Side-chain changes in a minibinder against a bacterial RNA-binding protein

The target was an RNA-binding protein from the Bacteroidota/Chlorobiota group.

Target sequence: MPKDFKSLQEVLGKEKAFEKVRTAAKEYEVLEKFSEIFPDLKKVADAVKIEKGVLFLKVENSVWKSELKFRQTTIIEKINKKFNEAIVKTIRFI

Starting minibinder: SPMTAEEAIEELVEEGGFDREELERMTTQELRVLVVLVIMPGGEKKLPRRERKFYNYVVRKVLKDQ

Structure prediction before any mutation:
């Protein structure tokens, strides 16, 4: 069965697909390297996704959630400095 | 073996109509994922595991924005 192999192109447009891939690549690298950037958080927090500059961190322990909320600005600054770009604007704790 | 950056750029210019200068700024991994997204649906099965995970992330973002 042939697939409509231009359906994604029709949804995105060529220029939007290019931009989406580049933006997603930067976000994905932040997610993939989060535990490397913050080794002390490896067992505490999971970086799940980034949406419109919002980093979603899954943190099950409420004491750690409060601690990380206090550190929020430092976390954001370290990420953005490592990637030399303002990828993360805020953190949502889930 | 996976498509080279040059092969991906040629496909995207010829079949996709993308601007070569913009594509030359992308990494090989980004180019391969873009080829699959735009020109070659189903080709994600042949991507290396790391690139396939990245492809899935891109697809989820596209669907969510719909």
């Amino acid at each position: 069965m042939p697939k409509d192999f231009k359906s994604l192109q029709e949804v995105l447009g060529k220029e939007k697909a290019f931009e989406k891939v580049r933006t997603a690549a930067k976000e994905y690298e932040v997610l993939e390297k989060f535990s490397e950037i913050f080794p002390d958080l490896k067992k505490v927090a999971d970086a799940v996704k980034i949406e419109k500059g919002v980093l979603f961190l899954k943190v099950e322990n409420s004491v750690w959630k409060s601690e990380l909320k206090f550190r929020q600005t430092t976390i954001i600054e370290k990420i953005n400095k490592k990637f030399n770009e303002a990828i993360v604007k805020t953190i949502r704790f889930i | 073996s996976p498509m080279t950056a040059e092969e991906a750029i040629e496909e995207l210019v010829e079949e996709g109509g993308f601007d070569r200068e913009e594509l030359e700024r992308m990494t090989t991994q980004e180019l391969r994922v873009l080829v699959v997204l735009v020109i070659m649906p189903g080709g994600e099965k042949k991507l290396p595991r790391r690139e396939r995970k990245f492809y899935n992330y891109v697809v989820r973002k596209v669907l969510k924005d719909q």

All structures and binding effects here were computed rather than measured, and may be mistaken.

The first variant combined P41W and V62F in the starting binder. Pro41, in a loop, rested against target Phe5, and Val62, in helix 4, against target Leu12. The pair was a large predicted loss for binding. No reliable bound arrangement emerged, so contacts could not explain the result. One or both aromatic rings may have been too bulky.

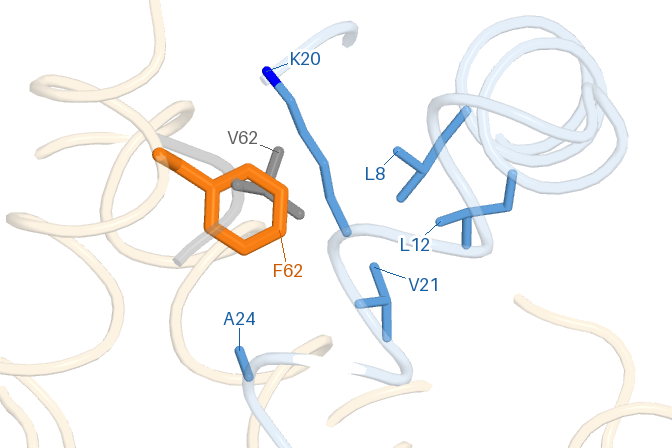
V62F near target Leu8, Leu12, Lys20, Val21 and Ala24, with the old side chain gray, the new one orange and target residues blue. The close-ups each come from a single predicted structure, whose polar contacts are dashed; the text follows the consensus of the predictions, so the two can differ.

The starting design, still the current lead, next received V38A and K53R. Val38 in helix 3 lay against target Gln9, while Lys53 in helix 4 grazed target Tyr28. Predicted binding moved neither up nor down, and the changes were dropped. Ala38 had no steady contact and Arg53 still only grazed Tyr28, suggesting that the valine's contact contributed little.

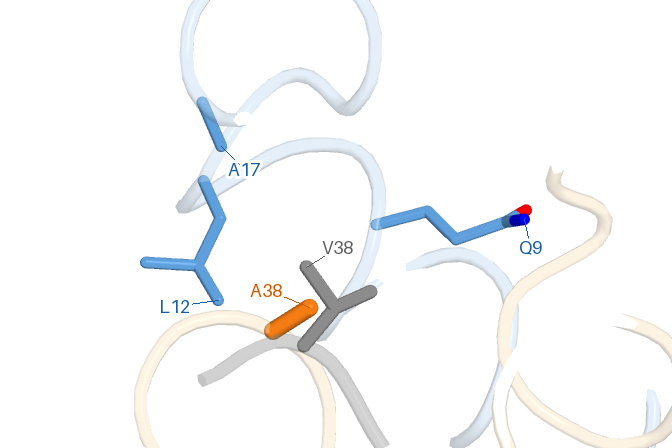
V38A near target Gln9, Leu12 and Ala17.

L23N and E30D altered Leu23 in helix 2, which brushed target Phe18, and Glu30 in helix 3, which leaned on target Ala25. Engineered into the current lead, they were predicted to loosen binding greatly, and the complex could not be modelled with confidence. Asparagine and aspartate both favor helices less than the residues they replaced, so the binder's own structure may have suffered.

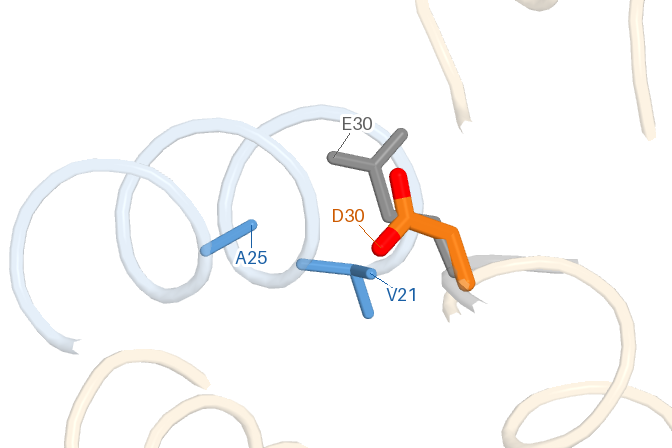
E30D near target Val21 and Ala25, with the variant laid onto the earlier design's pose.

F18Y changed a loop residue touching target Lys14, and K53I accompanied it at the edge of target Tyr28. This variant was expected to bind about equally well and was not kept. Tyr18 hydrogen-bonded to the backbone of Lys14 and reached target Phe18, while Ile53 settled against Tyr28. The added contacts brought no evident benefit.

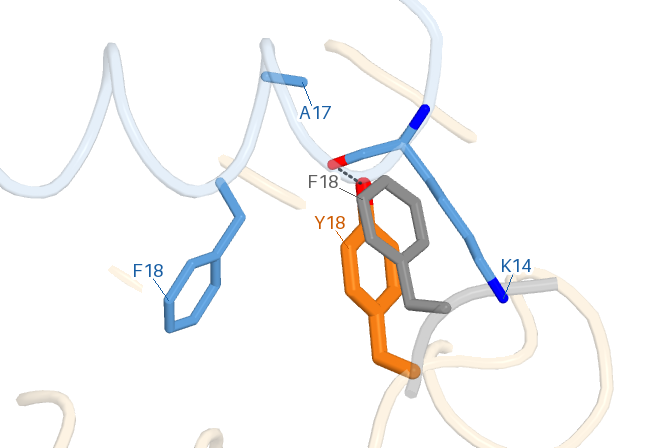
F18Y near target Lys14, Ala17 and Phe18.

V38Y enlarged the helix 3 valine beside target Gln9. As a result, predicted affinity was neither gained nor lost, and valine stayed. The tyrosine touched target Gln9, Leu12, Lys14 and Ala17 and hydrogen-bonded to the backbone of Leu12 and Gly13. The cost of stripping water from polar groups may have offset the wider contact.

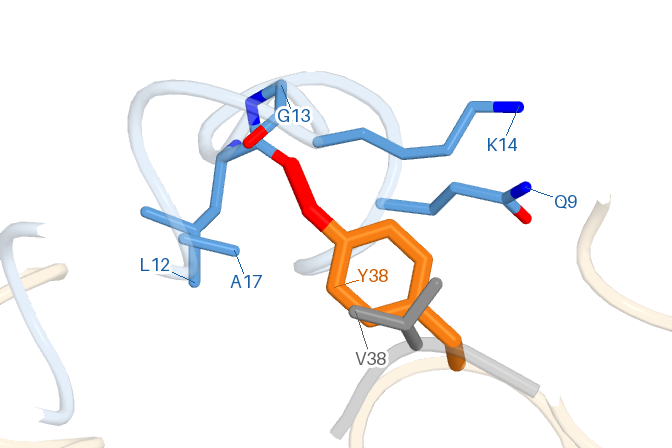
V38Y near target Gln9, Leu12, Gly13, Lys14 and Ala17.

R25E and K61S replaced two basic residues. Arg25 in helix 2 skirted target Arg22. Lys61 in helix 4 formed salt bridges with target Glu27 and Glu51 and a hydrogen bond to the backbone of target Ile50. Relative to the current lead, predicted binding improved, and both changes were carried forward. Ser61 exchanged the lysine's partners for a hydrogen bond to target Lys20, while Glu25 remained at the fringe of Arg22. Removing positive charge near these basic target residues plausibly helped, although neither change was tested alone.

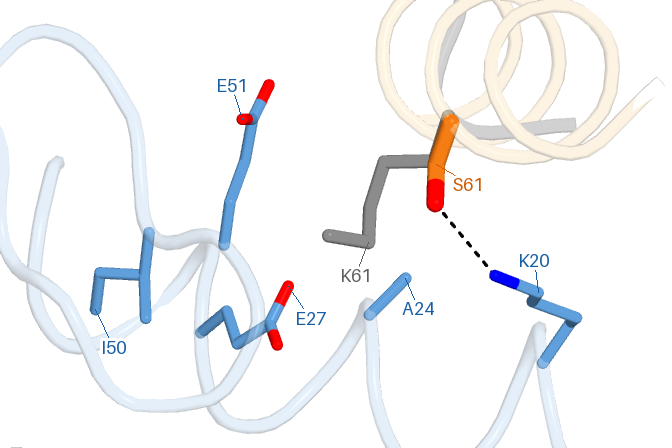
K61S near target Lys20, Ala24, Glu27, Ile50 and Glu51.

F18Y then returned with M40D. Of these binder loop residues, Phe18 touched target Lys14 and Met40 had no lasting partner. The combination was a predicted gain for binding and became the current lead. Tyr18 again bonded to the Lys14 backbone, Asp40 made no steady contact, and binder Val59 now met target Leu8. Since F18Y had been neutral alongside K53I, the gain may have depended on Asp40 or on the altered background.

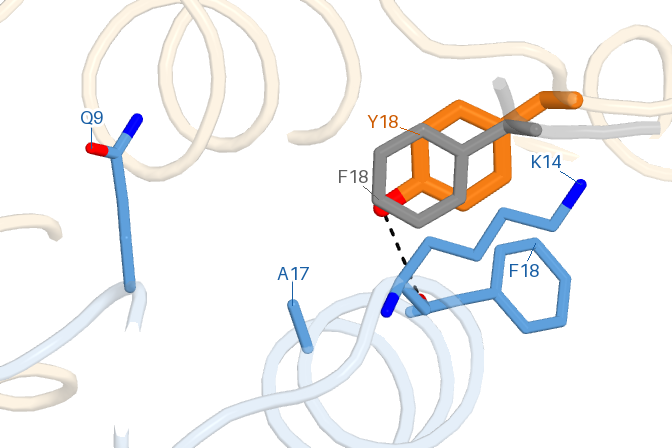
F18Y near target Gln9, Lys14, Ala17 and Phe18.

S61T and Q66F changed the serine bonded to target Lys20 and the terminal glutamine lying against target Val11. The direction of predicted binding was downward. Phe66 covered target Val11 and Leu12, but Thr61 lost the hydrogen bond. Contacts along helix 3 also shifted, with binder Leu34 leaving target Ala17 and Phe18 for Val21. Either the lost bond or this rearrangement could have outweighed the added hydrophobic contact.

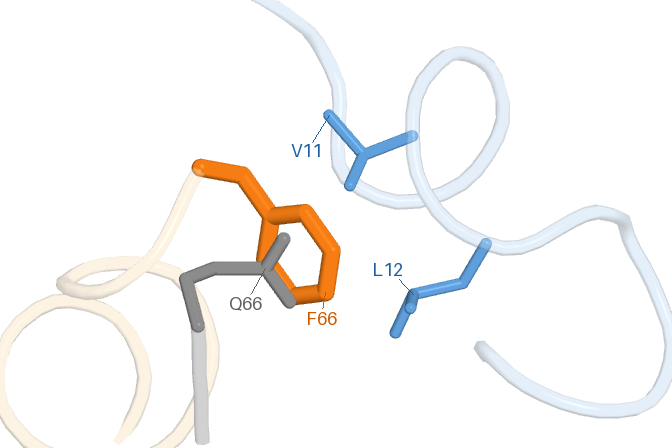
Q66F near target Val11 and Leu12, with the old binder laid onto the new pose.

L37H was paired with D65Q. Leu37 in helix 3 lightly touched target Phe5, Gln9 and Val21, and Asp65 in helix 4 formed a salt bridge with target Lys20. Built into the current lead, the changes loosened modelled binding severely. The binder shifted on the target, His37 met target Leu8, and Gln65 made a backbone hydrogen bond with Lys20. Binder Gly17 and Tyr18 lost their bonds to target Lys14. Losing the charge pair and placing a polar ring near hydrophobic residues were both plausible causes.

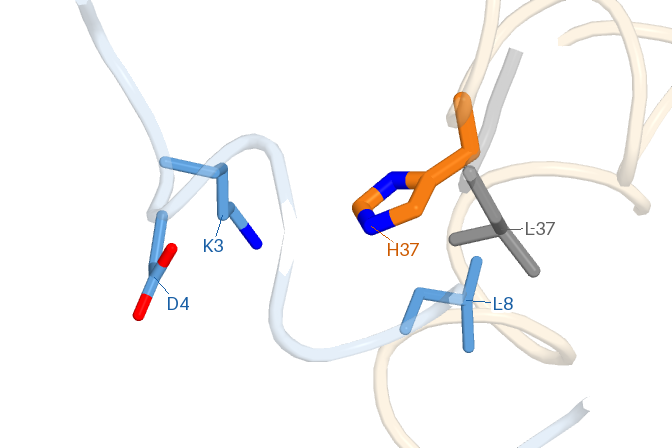
L37H near target Lys3, Asp4 and Leu8, with the old binder laid onto the new pose.

L63M and D65Y both fell in helix 4, where Leu63 grazed target Leu8 and Asp65 paired with target Lys20. This variant was predicted to bind less well. Met63 made fuller contact with Leu8, but binder Val59 lost its own, and Tyr65 found no steady partner. Both variants lacking Asp65 had thus fared worse, which pointed to the salt bridge without isolating it.

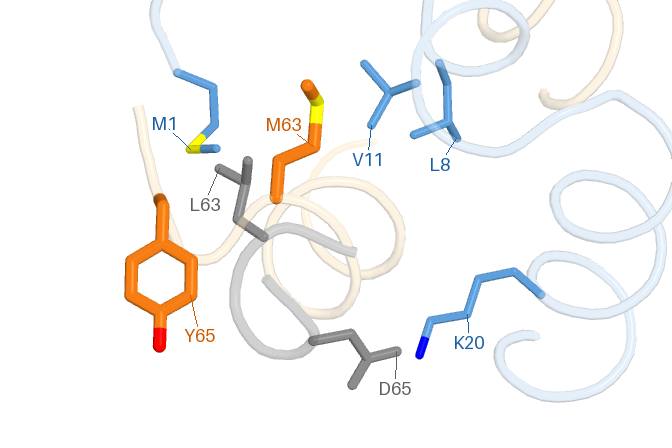
L63M and D65Y near target Met1, Leu8, Val11 and Lys20.

G16A added a methyl group to a helix 1 glycine in marginal contact with target Lys14. Computed affinity was neither gained nor lost as a result, and glycine was retained. Ala16 made a backbone hydrogen bond to Lys14, while binder Gln66 left target Val11. A backbone bond needs no particular side chain, which may explain the indifference.

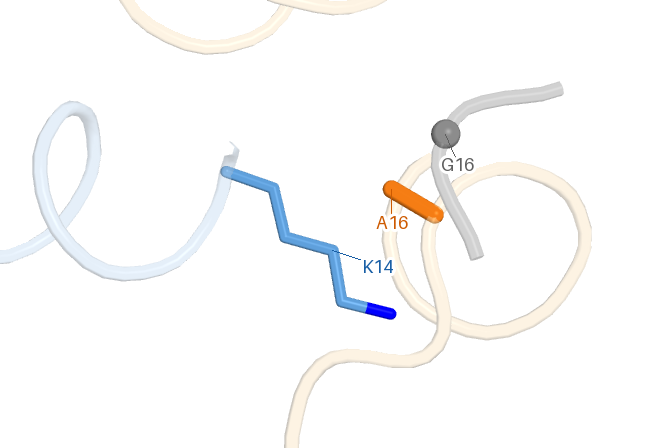
G16A beside target Lys14.

K64A shortened a helix 4 lysine that formed a salt bridge with target Glu51 but also lay close to target Lys49. Against the current lead, predicted binding improved, and the change was adopted. Ala64 only brushed Glu51, and binder Gln66 lost contact with target Val11. Relief of the repulsion between the lysines was probably worth more than the salt bridge, as ion pairs exposed to water often contribute little.

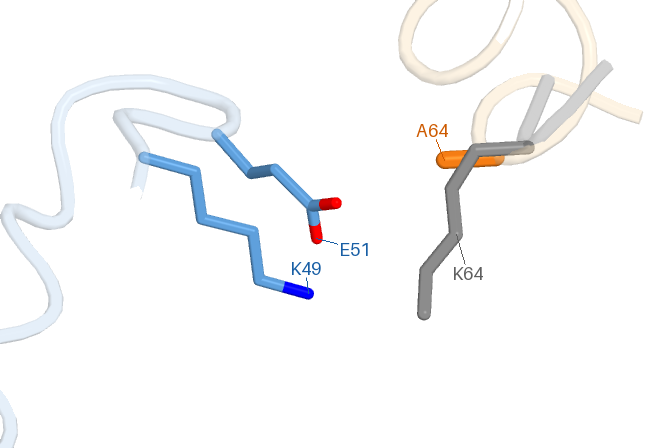
K64A near target Lys49 and Glu51.

Q29R and V62I came next. Gln29 in helix 3 had no stable partner, while Val62 sat against target Leu12 and Lys20. Together they were a gain for predicted binding, and both were kept. Arg29 formed a salt bridge with target Glu32 as binder Arg50 gave one up, and Ile62 kept the valine's partners. Binder Gln66 regained target Val11, while binder Met26 and Phe54 lost contact with target Arg22 and Val21, respectively. Isoleucine may have filled its site more snugly, but the two effects were not separated.

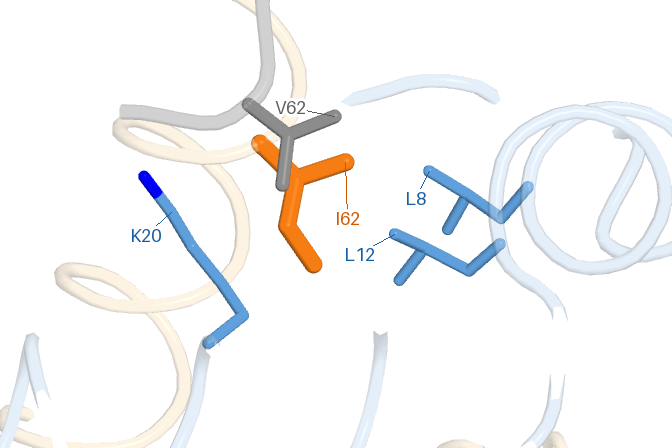
V62I near target Leu8, Leu12 and Lys20.

L23I altered the helix 2 leucine, which by now rested on target Phe18. Predicted binding showed no clear movement, and leucine stayed. Ile23 held the same ring. Elsewhere, binder Met26 regained target Arg22, while binder Pro41 and Gln66 lost their contacts. The position seemed to accept either shape of aliphatic side chain.

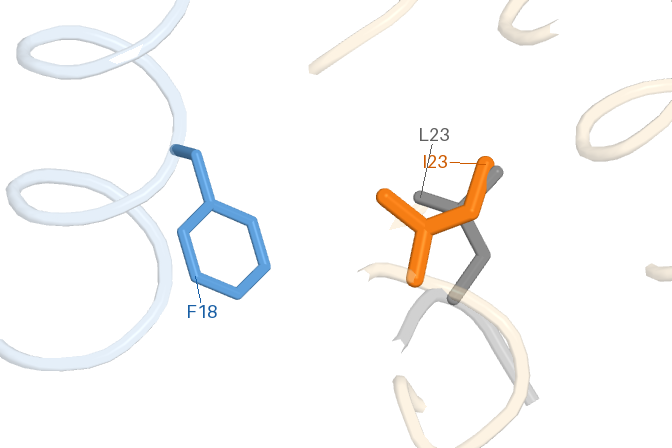
L23I beside target Phe18.

V38I and F54L changed Val38, then loosely touching target Gln9, Lys14 and Ala17, and Phe54 in helix 4, which covered target Ala24, Ala25 and Tyr28. Introduced into the current lead, they weakened predicted binding. Ile38 settled on Ala17, but Leu54 no longer reached Ala24, and the bond from binder Ser61 to target Lys20 was among the other losses. Because position 38 had tolerated both alanine and tyrosine, removal of the broad ring at 54 was the likelier cause.

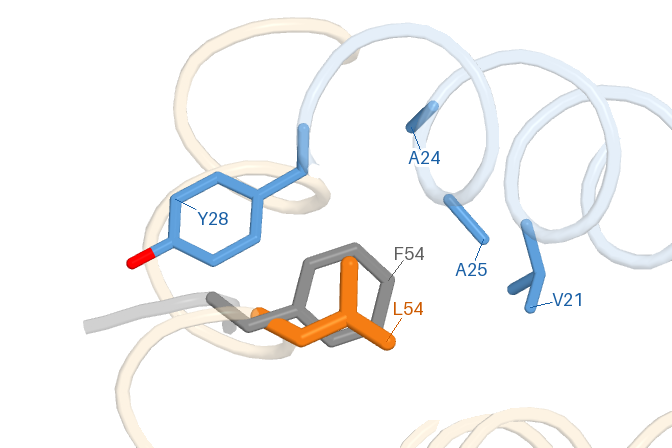
F54L near target Val21, Ala24, Ala25 and Tyr28.

G16A was tried again, with G43T. Gly16 now made a backbone hydrogen bond to target Lys14, and the loop residue Gly43 had no persistent contact. The variant was expected to bind about as well as the current lead and was set aside. Ala16 kept the bond and Thr43 found no partner, consistent with neither side chain mattering much to the interface.

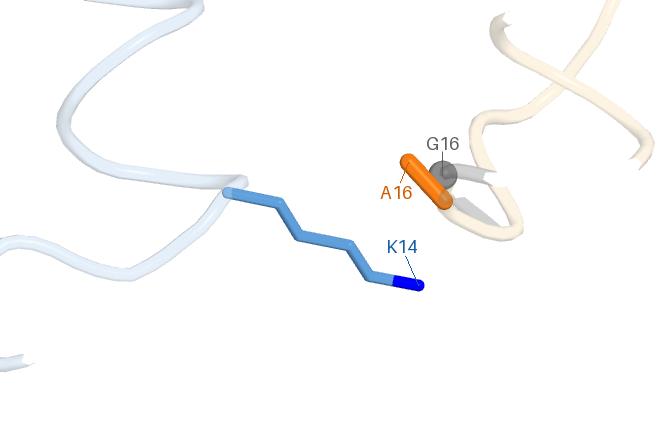
G16A next to target Lys14.

E22G and R29M removed the helix 2 glutamate lying on target Phe18 and the arginine paired with target Glu32. The resulting predicted affinity was essentially unchanged, and neither change was kept. Gly22 only skimmed target Phe18 and Arg22, and Met29 made no steady contact. Binder Arg50, however, resumed its salt bridge with Glu32, and binder Met26 and Phe54 recovered their earlier contacts. The two arginines appeared able to stand in for each other.

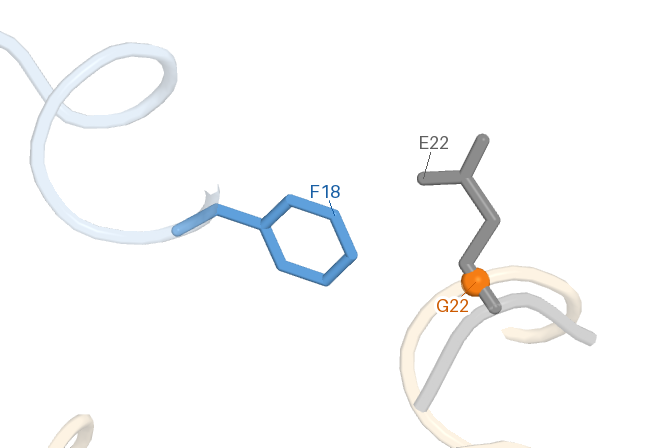
E22G beside target Phe18.

L34M and L63T replaced Leu34 in helix 3, seated on target Ala17 and Phe18, and Leu63, now touching target Pro2. Relative to the current lead, predicted binding deteriorated. Met34 kept Phe18 but traded Ala17 for target Val21, and Thr63 lost steady contact. Binder Gly16, Glu30 and Pro41 also lost contacts, although others formed. A more flexible side chain at 34 or a smaller, more polar one at 63 could have unsettled the fit.

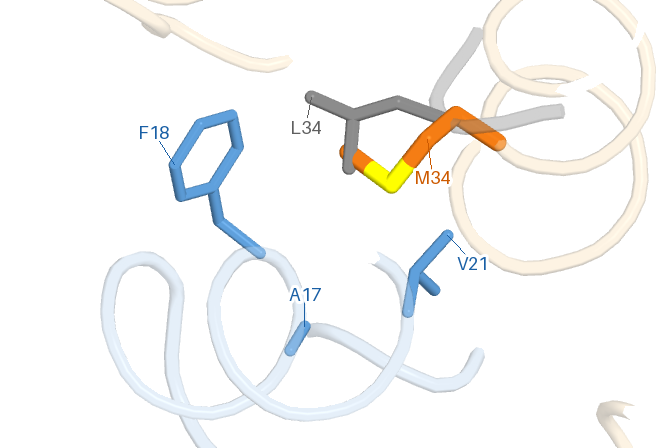
L34M near target Ala17, Phe18 and Val21.

F54Y added a hydroxyl to the ring covering target Ala24, Ala25 and Tyr28. It was a large predicted loss for binding. Tyr54 hydrogen-bonded to the backbone of target Val21 and retained Ala25 and Tyr28, but, like leucine before it, lost Ala24. The hydroxyl probably displaced the ring or was costly to bury against this nonpolar surface, and the new bond did not appear to compensate.

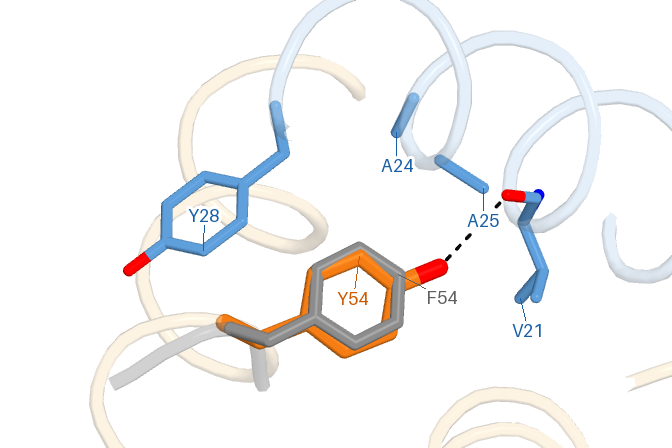
F54Y near target Val21, Ala24, Ala25 and Tyr28.

The best design overall was the lead established by Q29R and V62I, which also carried F18Y, R25E, M40D, K61S and K64A. It was predicted to bind far better than the starting binder, and its interface was modelled with confidence.

Its sequence: SPMTAEEAIEELVEEGGYDREELEEMTTRELRVLVVLVIDPGGEKKLPRRERKFYNYVVRSILADQ

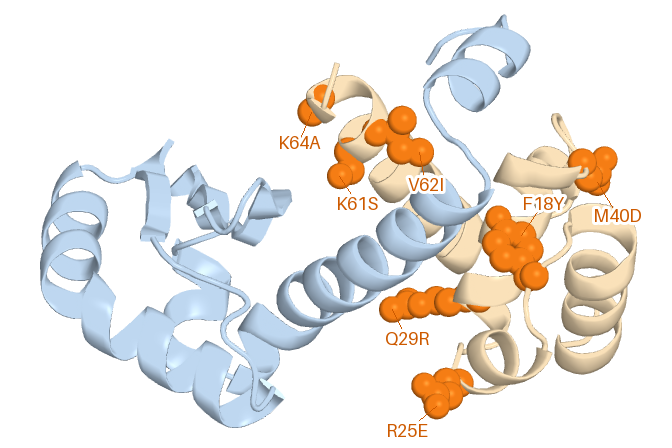
The whole final complex, with the target pale blue, the binder pale orange and the side chains that differ from the start as orange spheres.

The predictions favored a binder that laid well-fitted nonpolar side chains along the target's helices. In binder helix 4, this meant phenylalanine at 54 over target Ala24, Ala25 and Tyr28, isoleucine at 62 against target Leu12 and Lys20, and probably leucine at 63. Binder Tyr57 made broad contact and hydrogen-bonded to target Glu27 and the Ile50 backbone, although it was never varied. Around target Phe18, the favored design placed Met26, Leu34 and an aliphatic residue at 23, with Tyr18 bonded to the target's Lys14 backbone.

Among polar residues, the predictions favored serine at 61 and aspartate at 65 facing target Lys20, alanine over lysine at 64 beside target Lys49, and an arginine at either 29 or 50 to meet target Glu32. Binder positions 16, 38 and 53 appeared permissive, and extra contacts there brought no predicted gain. The clearest change to avoid was a hydroxyl on the ring at 54. Paired changes also argued against large aromatics at 41 and 62, short polar residues at 23 and 30, histidine at 37 and loss of the charge at 65.